# Editing a nanobody against an SseB family protein from Listeria monocytogenes

The nanobody covers a patch of the Listeria monocytogenes SseB family protein where a helix lies beside strands and loops, presenting hydrophobic side chains among polar and charged ones. All structures and binding outcomes here are computed, and none is measured.

Target sequence: MNEQILLKNDDLLNIIKVLKTNYSKQVEEELYRQMQKSKLLLPAIIREENKISIVKIIDEKENEYLPVFTDWTNFQLYLDSTKESQPIVFTFNEYFNILVADLNLSGIVINPYSHNLVLSRENLNYLEKSQVNIQKGNKFL

Starting nanobody sequence: DVQLQASGGGSVQAGGSLRLSCVASQNVSSFSLLGWYRQVPGSQRERVALIIREYTMYAGSVEGRFTISRDNAKNSIYLQMNNLKPEDSAVYYCRAVNSGSYWGQGTQVTVSS

The predicted pose of the binder on its target:
Amino acid sequence: MNEQILLKNDDLLNIIKVLKTNYSKQVEEELYRQMQKSKLLLPAIIREENKISIVKIIDEKENEYLPVFTDWTNFQLYLDSTKESQPIVFTFNEYFNILVADLNLSGIVINPYSHNLVLSRENLNYLEKSQVNIQKGNKFL
Amino acid sequence: DVQLQASGGGSVQAGGSLRLSCVASQNVSSFSLLGWYRQVPGSQRERVALIIREYTMYAGSVEGRFTISRDNAKNSIYLQMNNLKPEDSAVYYCRAVNSGSYWGQGTQVTVSS
């Protein structure tokens, strides 16, 4: 059974729904904490010897974003015009490092064809600092 | 903590090859991301190549010419650079990431016409 089909992010999805109906800074911070625990589907083109290219989407201002998906159903709403795109399950540390390694990306979009939650590079820099602080200071929590 | 020692840089004519090495002070299999970056003075570091689990990613400008690899037995990361061009001239840095992010000291690559 493929990991991609079985992926669930119910807690993350619940937070996204609350954020879109009742925005608050506290809910946004909970979103970041849930993302740090998450695994998401990233569309990629996989070539010989596991060389990959990450699929990007572009807004009307030509800003490039990394599309990410919480589950198989939301990935299926996203159909790349190329049949070569396949979902890869990445942990937060993995997909975040893909993003920060590419300076041309303006951010990520979670479930762009349903929830359409856009997170800027500024939001993601905050997220990186929060994870590092939590890991360094939580040995007794 | 983690020490990364980069080597293998030098001068070469366009069309030539170089192999960069980066030796880690601990097991390279323990890192979630391994990579090579490069920087010219006045610019930000740019990603050249990454290893994430079984996957590799390359900058478009080096695709087909550069190959990143690792050797867990030697705690080493490599960048094979073929068909070098003058625009490949830079200081090359290796990177390893686990709970922290670590960089090598850099190795200069100079490609002449």
């Amino acid at each position: 059974m493929n990991e991609q089909i079985l992926l669930k992010n119910d807690d993350l999805l619940n937070i996204i729904k609350v954020l879109k109906t009742n925005y608050s800074k506290q809910v946004e911070e909970e979103l970041y904490r849930q993302m740090q625990k998450s695994k998401l589907l990233l569309p990629a083109i996989i070539r010989e010897e596991n060389k990959i290219s990450i699929v990007k989407i572009i807004d009307e201002k030509e800003n490039e974003y990394l599309p990410v998906f919480t589950d198989w159903t939301n990935f299926q709403l996203y159909l790349d015009s190329t049949k070569e795109s396949q979902p890869i399950v990445f942990t937060f540390n993995e997909y975040f490092n893909i993003l920060v390694a590419d300076l041309n990306l303006s951010g990520i979009v979670i479930n762009p064809y349903s929830h359409n939650l856009v997170l800027s590079r500024e939001n993601l820099n905050y997220l990186e600092k929060s994870q590092v602080n939590i890991q360094k200071g939580n040995k007794f929590l | 903590d983690v020490q990364l020692q980069a080597s293998g840089g030098g001068s070469v004519q366009a069309g030539g090859s170089l192999r960069l090495s980066c030796v880690a002070s601990q097991n390279v299999s323990s890192f979630s991301l391994l990579g090579w970056y490069r920087q010219v003075p006045g610019s930000q570091r740019e990603r050249v190549a990454l290893i994430i689990r079984e996957y590799t990613m390359y900058a478009g400008s080096v695709e087909g010419r550069f190959t990143i690899s690792r050797d867990n037995a030697k705690n080493s990361i490599y960048l094979q650079m073929n068909n070098l061009k003058p625009e490949d001239s830079a200081v090359y840095y290796c990177r390893a990431v686990n709970s922290g992010s670590y960089w090598g000291q850099g190795t200069q690559v100079t490609v002449s016409s």

Numbering is sequential along each chain. Target residues are labelled as such, and all others belong to the nanobody. Each design is built on and compared with the template, the best sequence up to that point.

## Arg95 to Tyr and Val97 to Ile

Both CDR3 residues start out only grazing target Asn97, on the helix. The pair of edits is predicted to improve binding, and this design becomes the template. Tyr95 rests on target Ala101, Ile97 meets target Asn97 and Val100, and framework Tyr37 gains a hydrogen bond to the backbone of target Ala101. Better hydrophobic coverage of the helix is a likely reason, though the edits' shares cannot be separated.

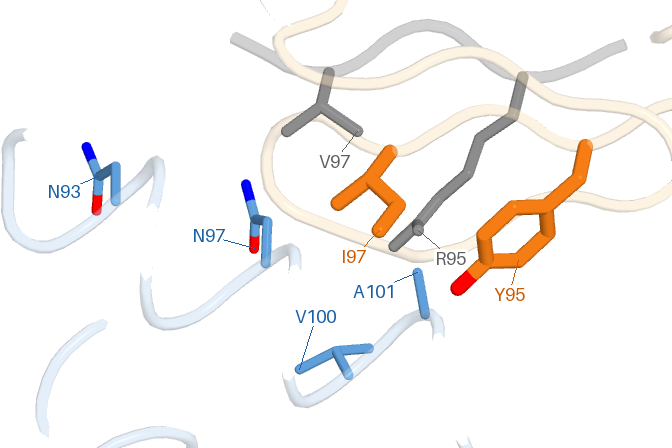
Arg95 to Tyr and Val97 to Ile beside target Asn97, Val100 and Ala101, with old side chains gray, new ones orange and target residues blue. Dashes in these pictures mark polar contacts in a single prediction; only those that persist from model to model count as bonds in the text.

## Ser99 to Asp and Gly100 to Asp

Further along CDR3, Ser99 brushes target Gln135, while Gly100 has no consistent partner. Predicted binding is essentially unchanged, so the template stays. Asp99 still only skims target Gln135 and Asp100 finds no lasting contact, suggesting that both lie too far out for their charge to matter.

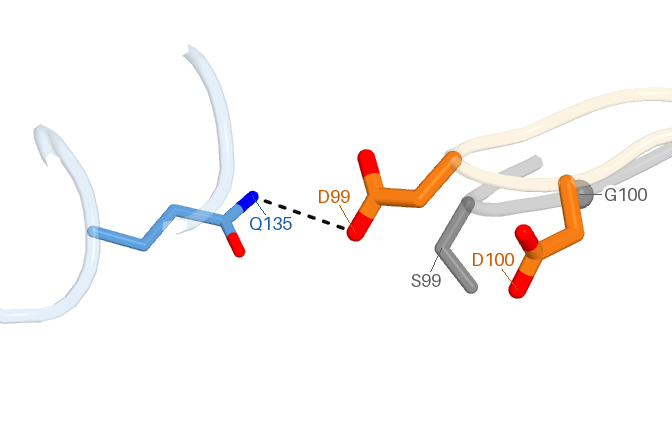
Ser99 to Asp and Gly100 to Asp, shown with target Gln135.

## Met57 to Ile, Tyr95 to Arg and Gly100 to Asp

Met57 in CDR2 lies against target Ile52, Ile54 and Ile98, Tyr95 against target Ala101, and Gly100 remains clear of the target. Together these edits are predicted to strengthen binding, and all three pass into the template. Ile57 keeps target Ile52 and Ile54, and the restored Arg95 hydrogen-bonds to the backbone of target Val100. Asp100 remains free. Ile97 now reaches target Ala101 and Tyr37 meets target Leu103, although Arg47 loses a salt bridge to target Asp102. A closer fit at the helix end may explain the gain, but no edit is isolated.

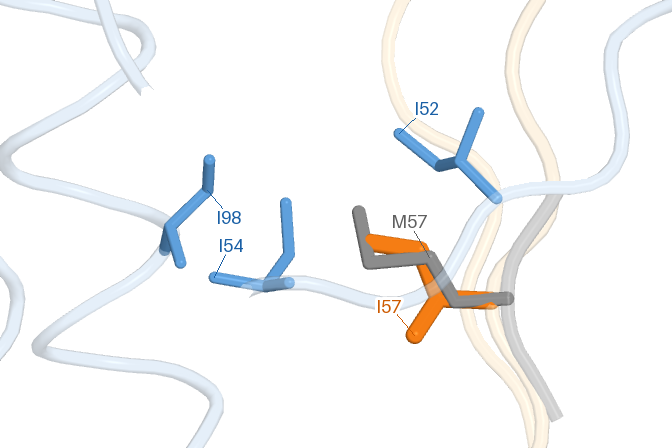
Met57 to Ile beside target Ile52, Ile54 and Ile98.

## Leu33 to Ile and Arg53 to His

Leu33 in CDR1 covers target Asn97, Ile98 and Ala101. Arg53 in CDR2 forms a salt bridge with target Glu94, hydrogen-bonds to the backbone of target Val89 and leans on target Phe90. This design is predicted to weaken binding greatly and is set aside. Ile33 misses target Ile98, and His53 retains only target Glu94, through packing and a hydrogen bond. Shorter and usually neutral, histidine probably cannot span helix and strand as arginine does, though Ile33 may add to the loss.

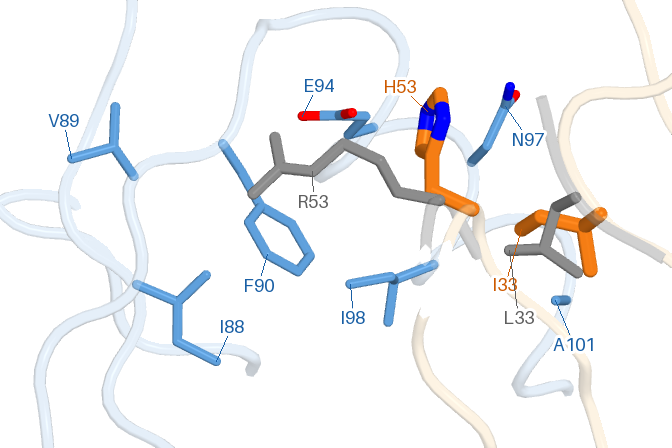
Leu33 to Ile and Arg53 to His near target Val89, Phe90, Glu94 and Ile98.

## Glu54 to Gln, Thr56 to Trp and Ile57 to Phe

In CDR2, Glu54 touches target Asn50, Thr56 pairs backbone to backbone with target Asn50 and Ile52, and Ile57 contacts target Ile52 and Ile54. The edits are predicted to impair binding severely and are dropped. No reliable complex emerges, so new contacts cannot be assigned. The bulky aromatics may disturb the close backbone pairing.

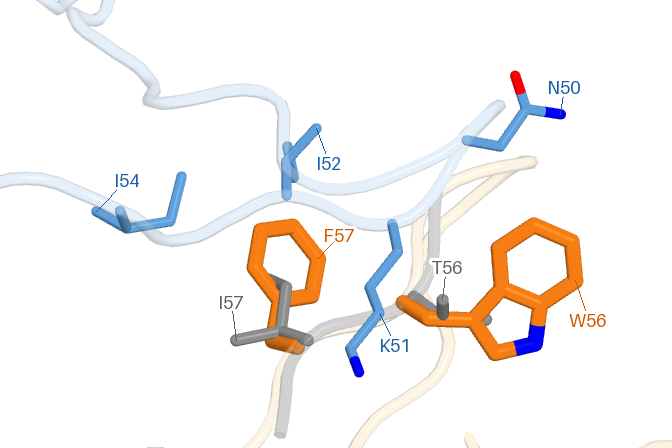
Thr56 to Trp and Ile57 to Phe, with target Asn50, Lys51, Ile52 and Ile54.

## Tyr55 to Val and Tyr58 to Trp

Tyr55 sits among target Asn50, Ile52, Ile88 and Phe90, and Tyr58 lies along target Lys51. Changing both is predicted to weaken binding sharply, and the template is kept. The nanobody's placement becomes uncertain. Valine may be too small to cover the hydrophobic cluster, while the effect of Trp58 is unresolved.

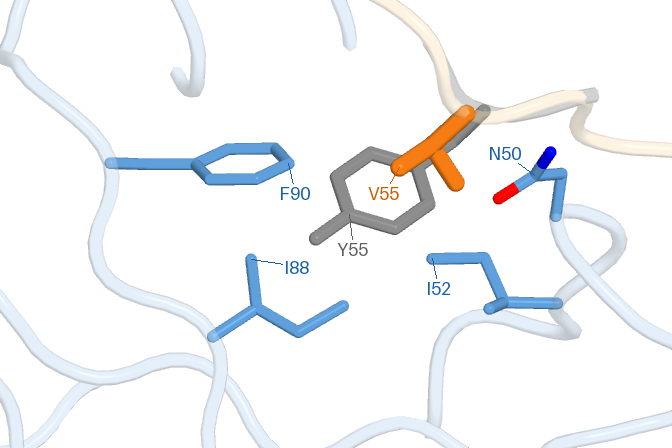
Tyr55 to Val amid target Asn50, Ile52, Ile88 and Phe90.

## Thr56 to Tyr and Tyr58 to Arg

Thr56 supplies the backbone pairing with target Asn50 and Ile52, and Tyr58 flanks it at target Lys51. The design is predicted to impair binding heavily and is discarded. Its binding geometry cannot be established. Threonine favors an extended backbone, which its replacement might loosen, and Arg58 could repel the target lysine.

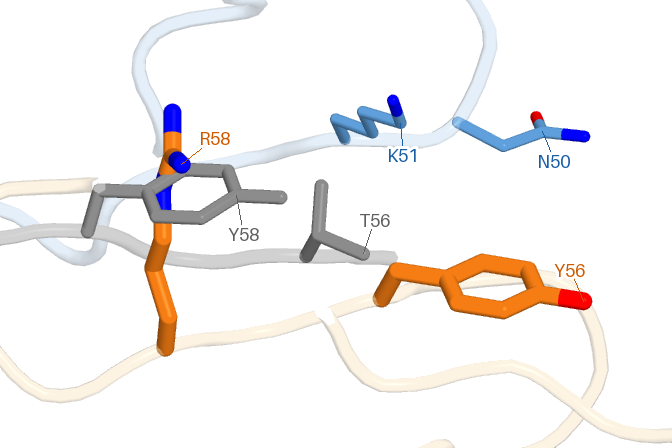
Thr56 to Tyr and Tyr58 to Arg next to target Asn50 and Lys51.

## Tyr55 to Leu and Ile57 to Phe

Tyr55 covers target Asn50, Ile52, Ile88 and Phe90, and Ile57 adjoins target Ile52 and Ile54. These edits are predicted to weaken binding substantially, so neither is retained. Leu55 keeps the same partners and Phe57 adds target Phe90, so the local contacts do not explain the result. However, Leu33 loses target Ile98 and Ala101, and Tyr37 loses target Leu103, hinting that the reshaped CDR2 compromises the fit at the helix.

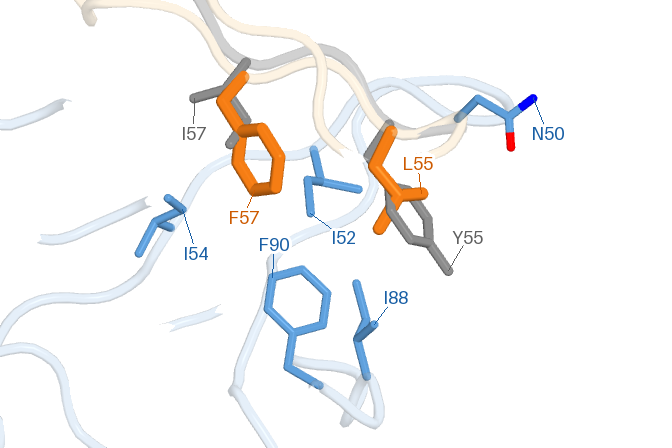
Tyr55 to Leu and Ile57 to Phe against target Ile52, Ile54, Ile88 and Phe90.

## Ser32 to Asn, Ile97 to Asn and Asn98 to Gly

The side chain of Ser32 lies in CDR1, and this residue hydrogen-bonds to target Asn97, as does the backbone of Asn98. Ile97 rests on target Asn97, Val100 and Ala101. The combination is predicted to impair binding strongly and is not adopted. All three replacements make only glancing contact, and Leu33 and Tyr37 lose their contacts with target Ala101. Removing a hydrophobic side chain along with the hydrogen bonds probably loosens the hold on the helix.

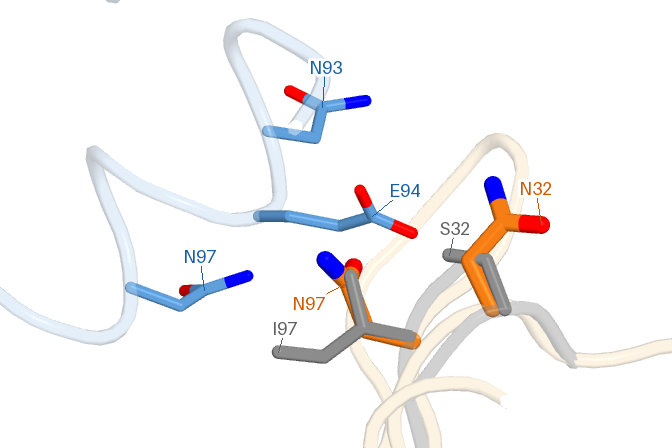
Ile97 to Asn and Ser32 to Asn near target Asn93, Glu94 and Asn97, with the old nanobody laid onto the new pose.

## Ile52 to Thr, Thr56 to Asn and Tyr58 to Phe

The nanobody's Ile52 nestles against target Phe90, Glu94 and Ile98, while Thr56 pairs with the target backbone and Tyr58 meets target Lys51. The edits are predicted to weaken binding markedly, leaving the template in place. The model settles on no dependable arrangement. A smaller, polar Thr52 may cover the hydrophobic surface poorly, and Asn56 is less suited to an extended strand.

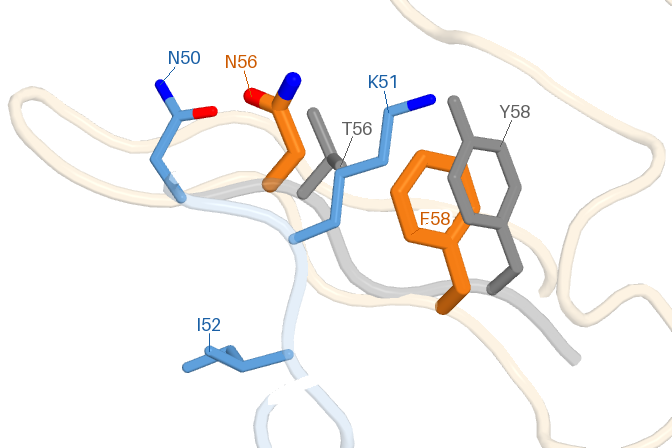
Thr56 to Asn and Tyr58 to Phe alongside target Asn50, Lys51 and Ile52.

## Tyr55 to Val and Ile57 to Val

Tyr55 and Ile57 share target Ile52, with the former also reaching target Ile88 and Phe90 and the latter target Ile54. The double edit is predicted to impair binding greatly and is rejected. No trustworthy contacts can be read. Shrinking both side chains plausibly leaves the hydrophobic patch underfilled.

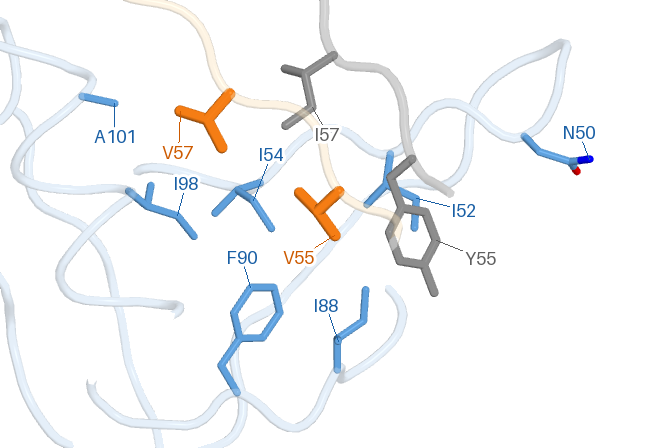
Tyr55 to Val and Ile57 to Val, with target Ile52, Ile54, Ile88 and Phe90.

## Tyr55 to Leu, Thr56 to Pro and Tyr58 to Lys

These residues contact, in turn, the cluster around target Phe90, the backbone of target Asn50 and Ile52, and target Lys51. Replacing them is predicted to weaken binding severely, and the template stands. The docking is unresolved. Proline lacks the amide hydrogen used in strand pairing, and Lys58 brings like charge toward target Lys51, so either could compound the loss of the Tyr55 ring.

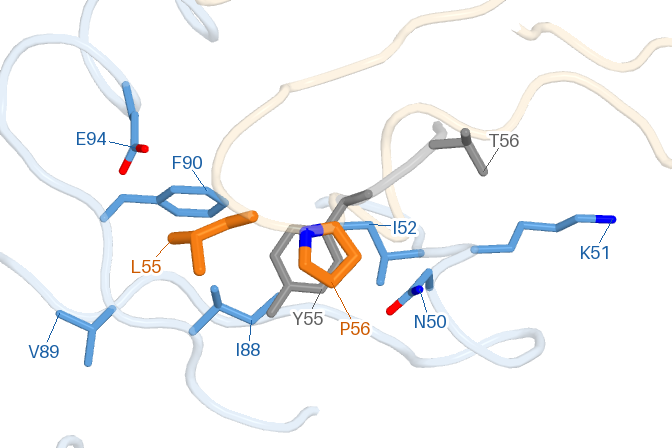
Tyr55 to Leu and Thr56 to Pro near target Asn50, Ile52, Ile88 and Phe90, with the variant laid onto the template's pose.

## Ser32 to Ala, Tyr55 to Thr and Thr56 to Ile

Ser32 hydrogen-bonds to target Asn97, Tyr55 lies on target Ile52, Ile88 and Phe90, and Thr56 pairs with the target backbone. The design is predicted to impair binding sharply and goes no further. Its orientation on the target is unclear. Isoleucine suits strands, so the lost Tyr55 ring or Ser32 hydroxyl may matter more here.

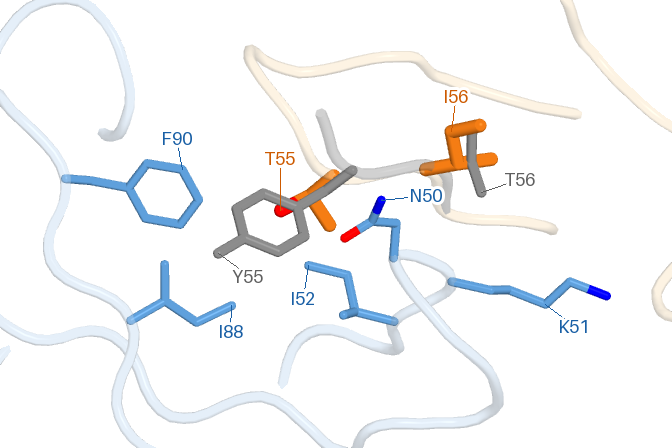
Tyr55 to Thr and Thr56 to Ile by target Asn50, Ile52, Ile88 and Phe90, with the variant superposed on the template's pose.

## Arg53 to Leu and Tyr55 to Asp

Arg53 links target Glu94 to the backbone of target Val89, and both it and Tyr55 touch target Phe90. These edits are predicted to weaken binding considerably and are left behind. No credible bound structure results. Leucine cannot form the salt bridge, and aspartate would bring charge into a hydrophobic site, both likely costs.

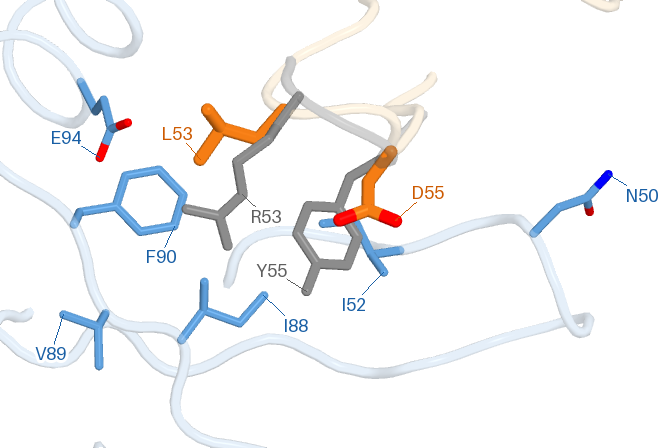
Arg53 to Leu and Tyr55 to Asp among target Ile88, Val89, Phe90 and Glu94.

## Ser32 to Thr, Ile52 to Met and Ile57 to Val

Ser32 bonds to target Asn97, the nanobody's Ile52 contacts target Phe90, Glu94 and Ile98, and Ile57 spans target Ile52 and Ile54. This set is predicted to impair binding, so the template is unchanged. Thr32 and Met52 preserve their predecessors' partners, but Val57 falls short of target Ile54 and Leu33 loses target Ile98. Thinner hydrophobic packing is the probable cause.

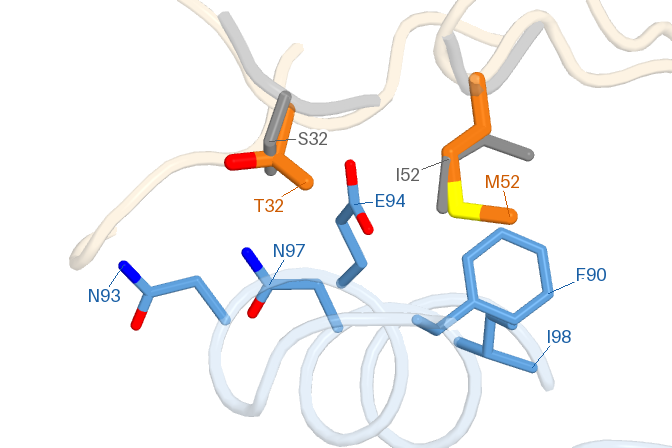
Ile52 to Met and Ser32 to Thr beside target Phe90, Glu94, Asn97 and Ile98.

## Ile57 to Met, Tyr58 to Phe and Asn98 to Gln

Ile57 touches target Ile52 and Ile54, Tyr58 touches target Lys51, and the Asn98 backbone hydrogen-bonds to target Asn97. The edits are predicted to leave binding about the same, and the template is retained. Met57 additionally reaches target Ile98, while Phe58 and Gln98 keep the existing contacts. The Tyr58 hydroxyl appears dispensable, and the backbone bond at position 98 evidently accommodates either amide side chain.

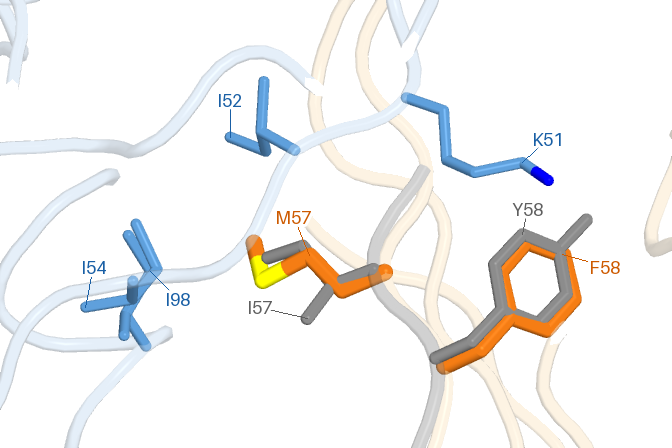
Ile57 to Met and Tyr58 to Phe, with target Lys51, Ile52, Ile54 and Ile98.

## The final template

The best design is the third, which differs from the start by Met57 to Ile, Val97 to Ile and Gly100 to Asp. It is predicted to improve binding greatly over the starting nanobody, and its interface is modelled with confidence.

Final nanobody sequence: DVQLQASGGGSVQAGGSLRLSCVASQNVSSFSLLGWYRQVPGSQRERVALIIREYTIYAGSVEGRFTISRDNAKNSIYLQMNNLKPEDSAVYYCRAINSDSYWGQGTQVTVSS

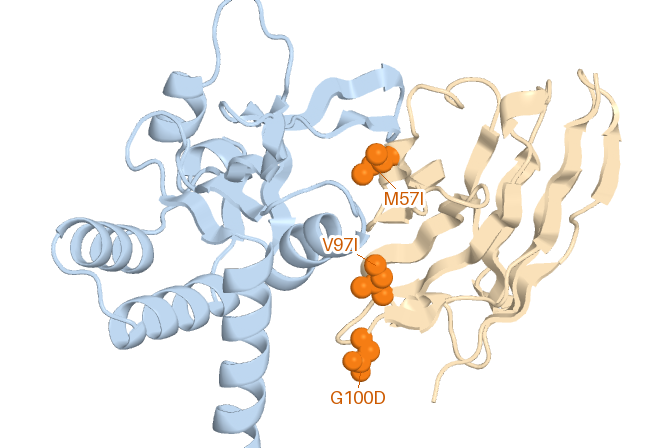
The whole final complex, with the target pale blue, the nanobody pale orange and side chains that differ from the start as orange spheres.

## What this target wants from a binder

The predictions favor a CDR2 that pairs with the backbone of target Asn50 and Ile52 through Thr56 and covers the adjacent hydrophobic patch with Ile52, Tyr55 and Ile or Met at position 57. They also favor Arg53 against target Glu94, and Tyr or Phe at position 58 along target Lys51. On the helix, they favor Leu33 and Ile97 for packing, with hydrogen bonds from Ser32, Tyr37, Arg95 and the backbone of position 98. Positions 99 and 100 tolerate acidic side chains.

Since edits come in groups, individual costs remain inferences. The predictions argue against replacing Arg53, Tyr55 or Thr56, placing Val or Phe at position 57, putting positive charge at position 58, and making positions 52 or 97 polar.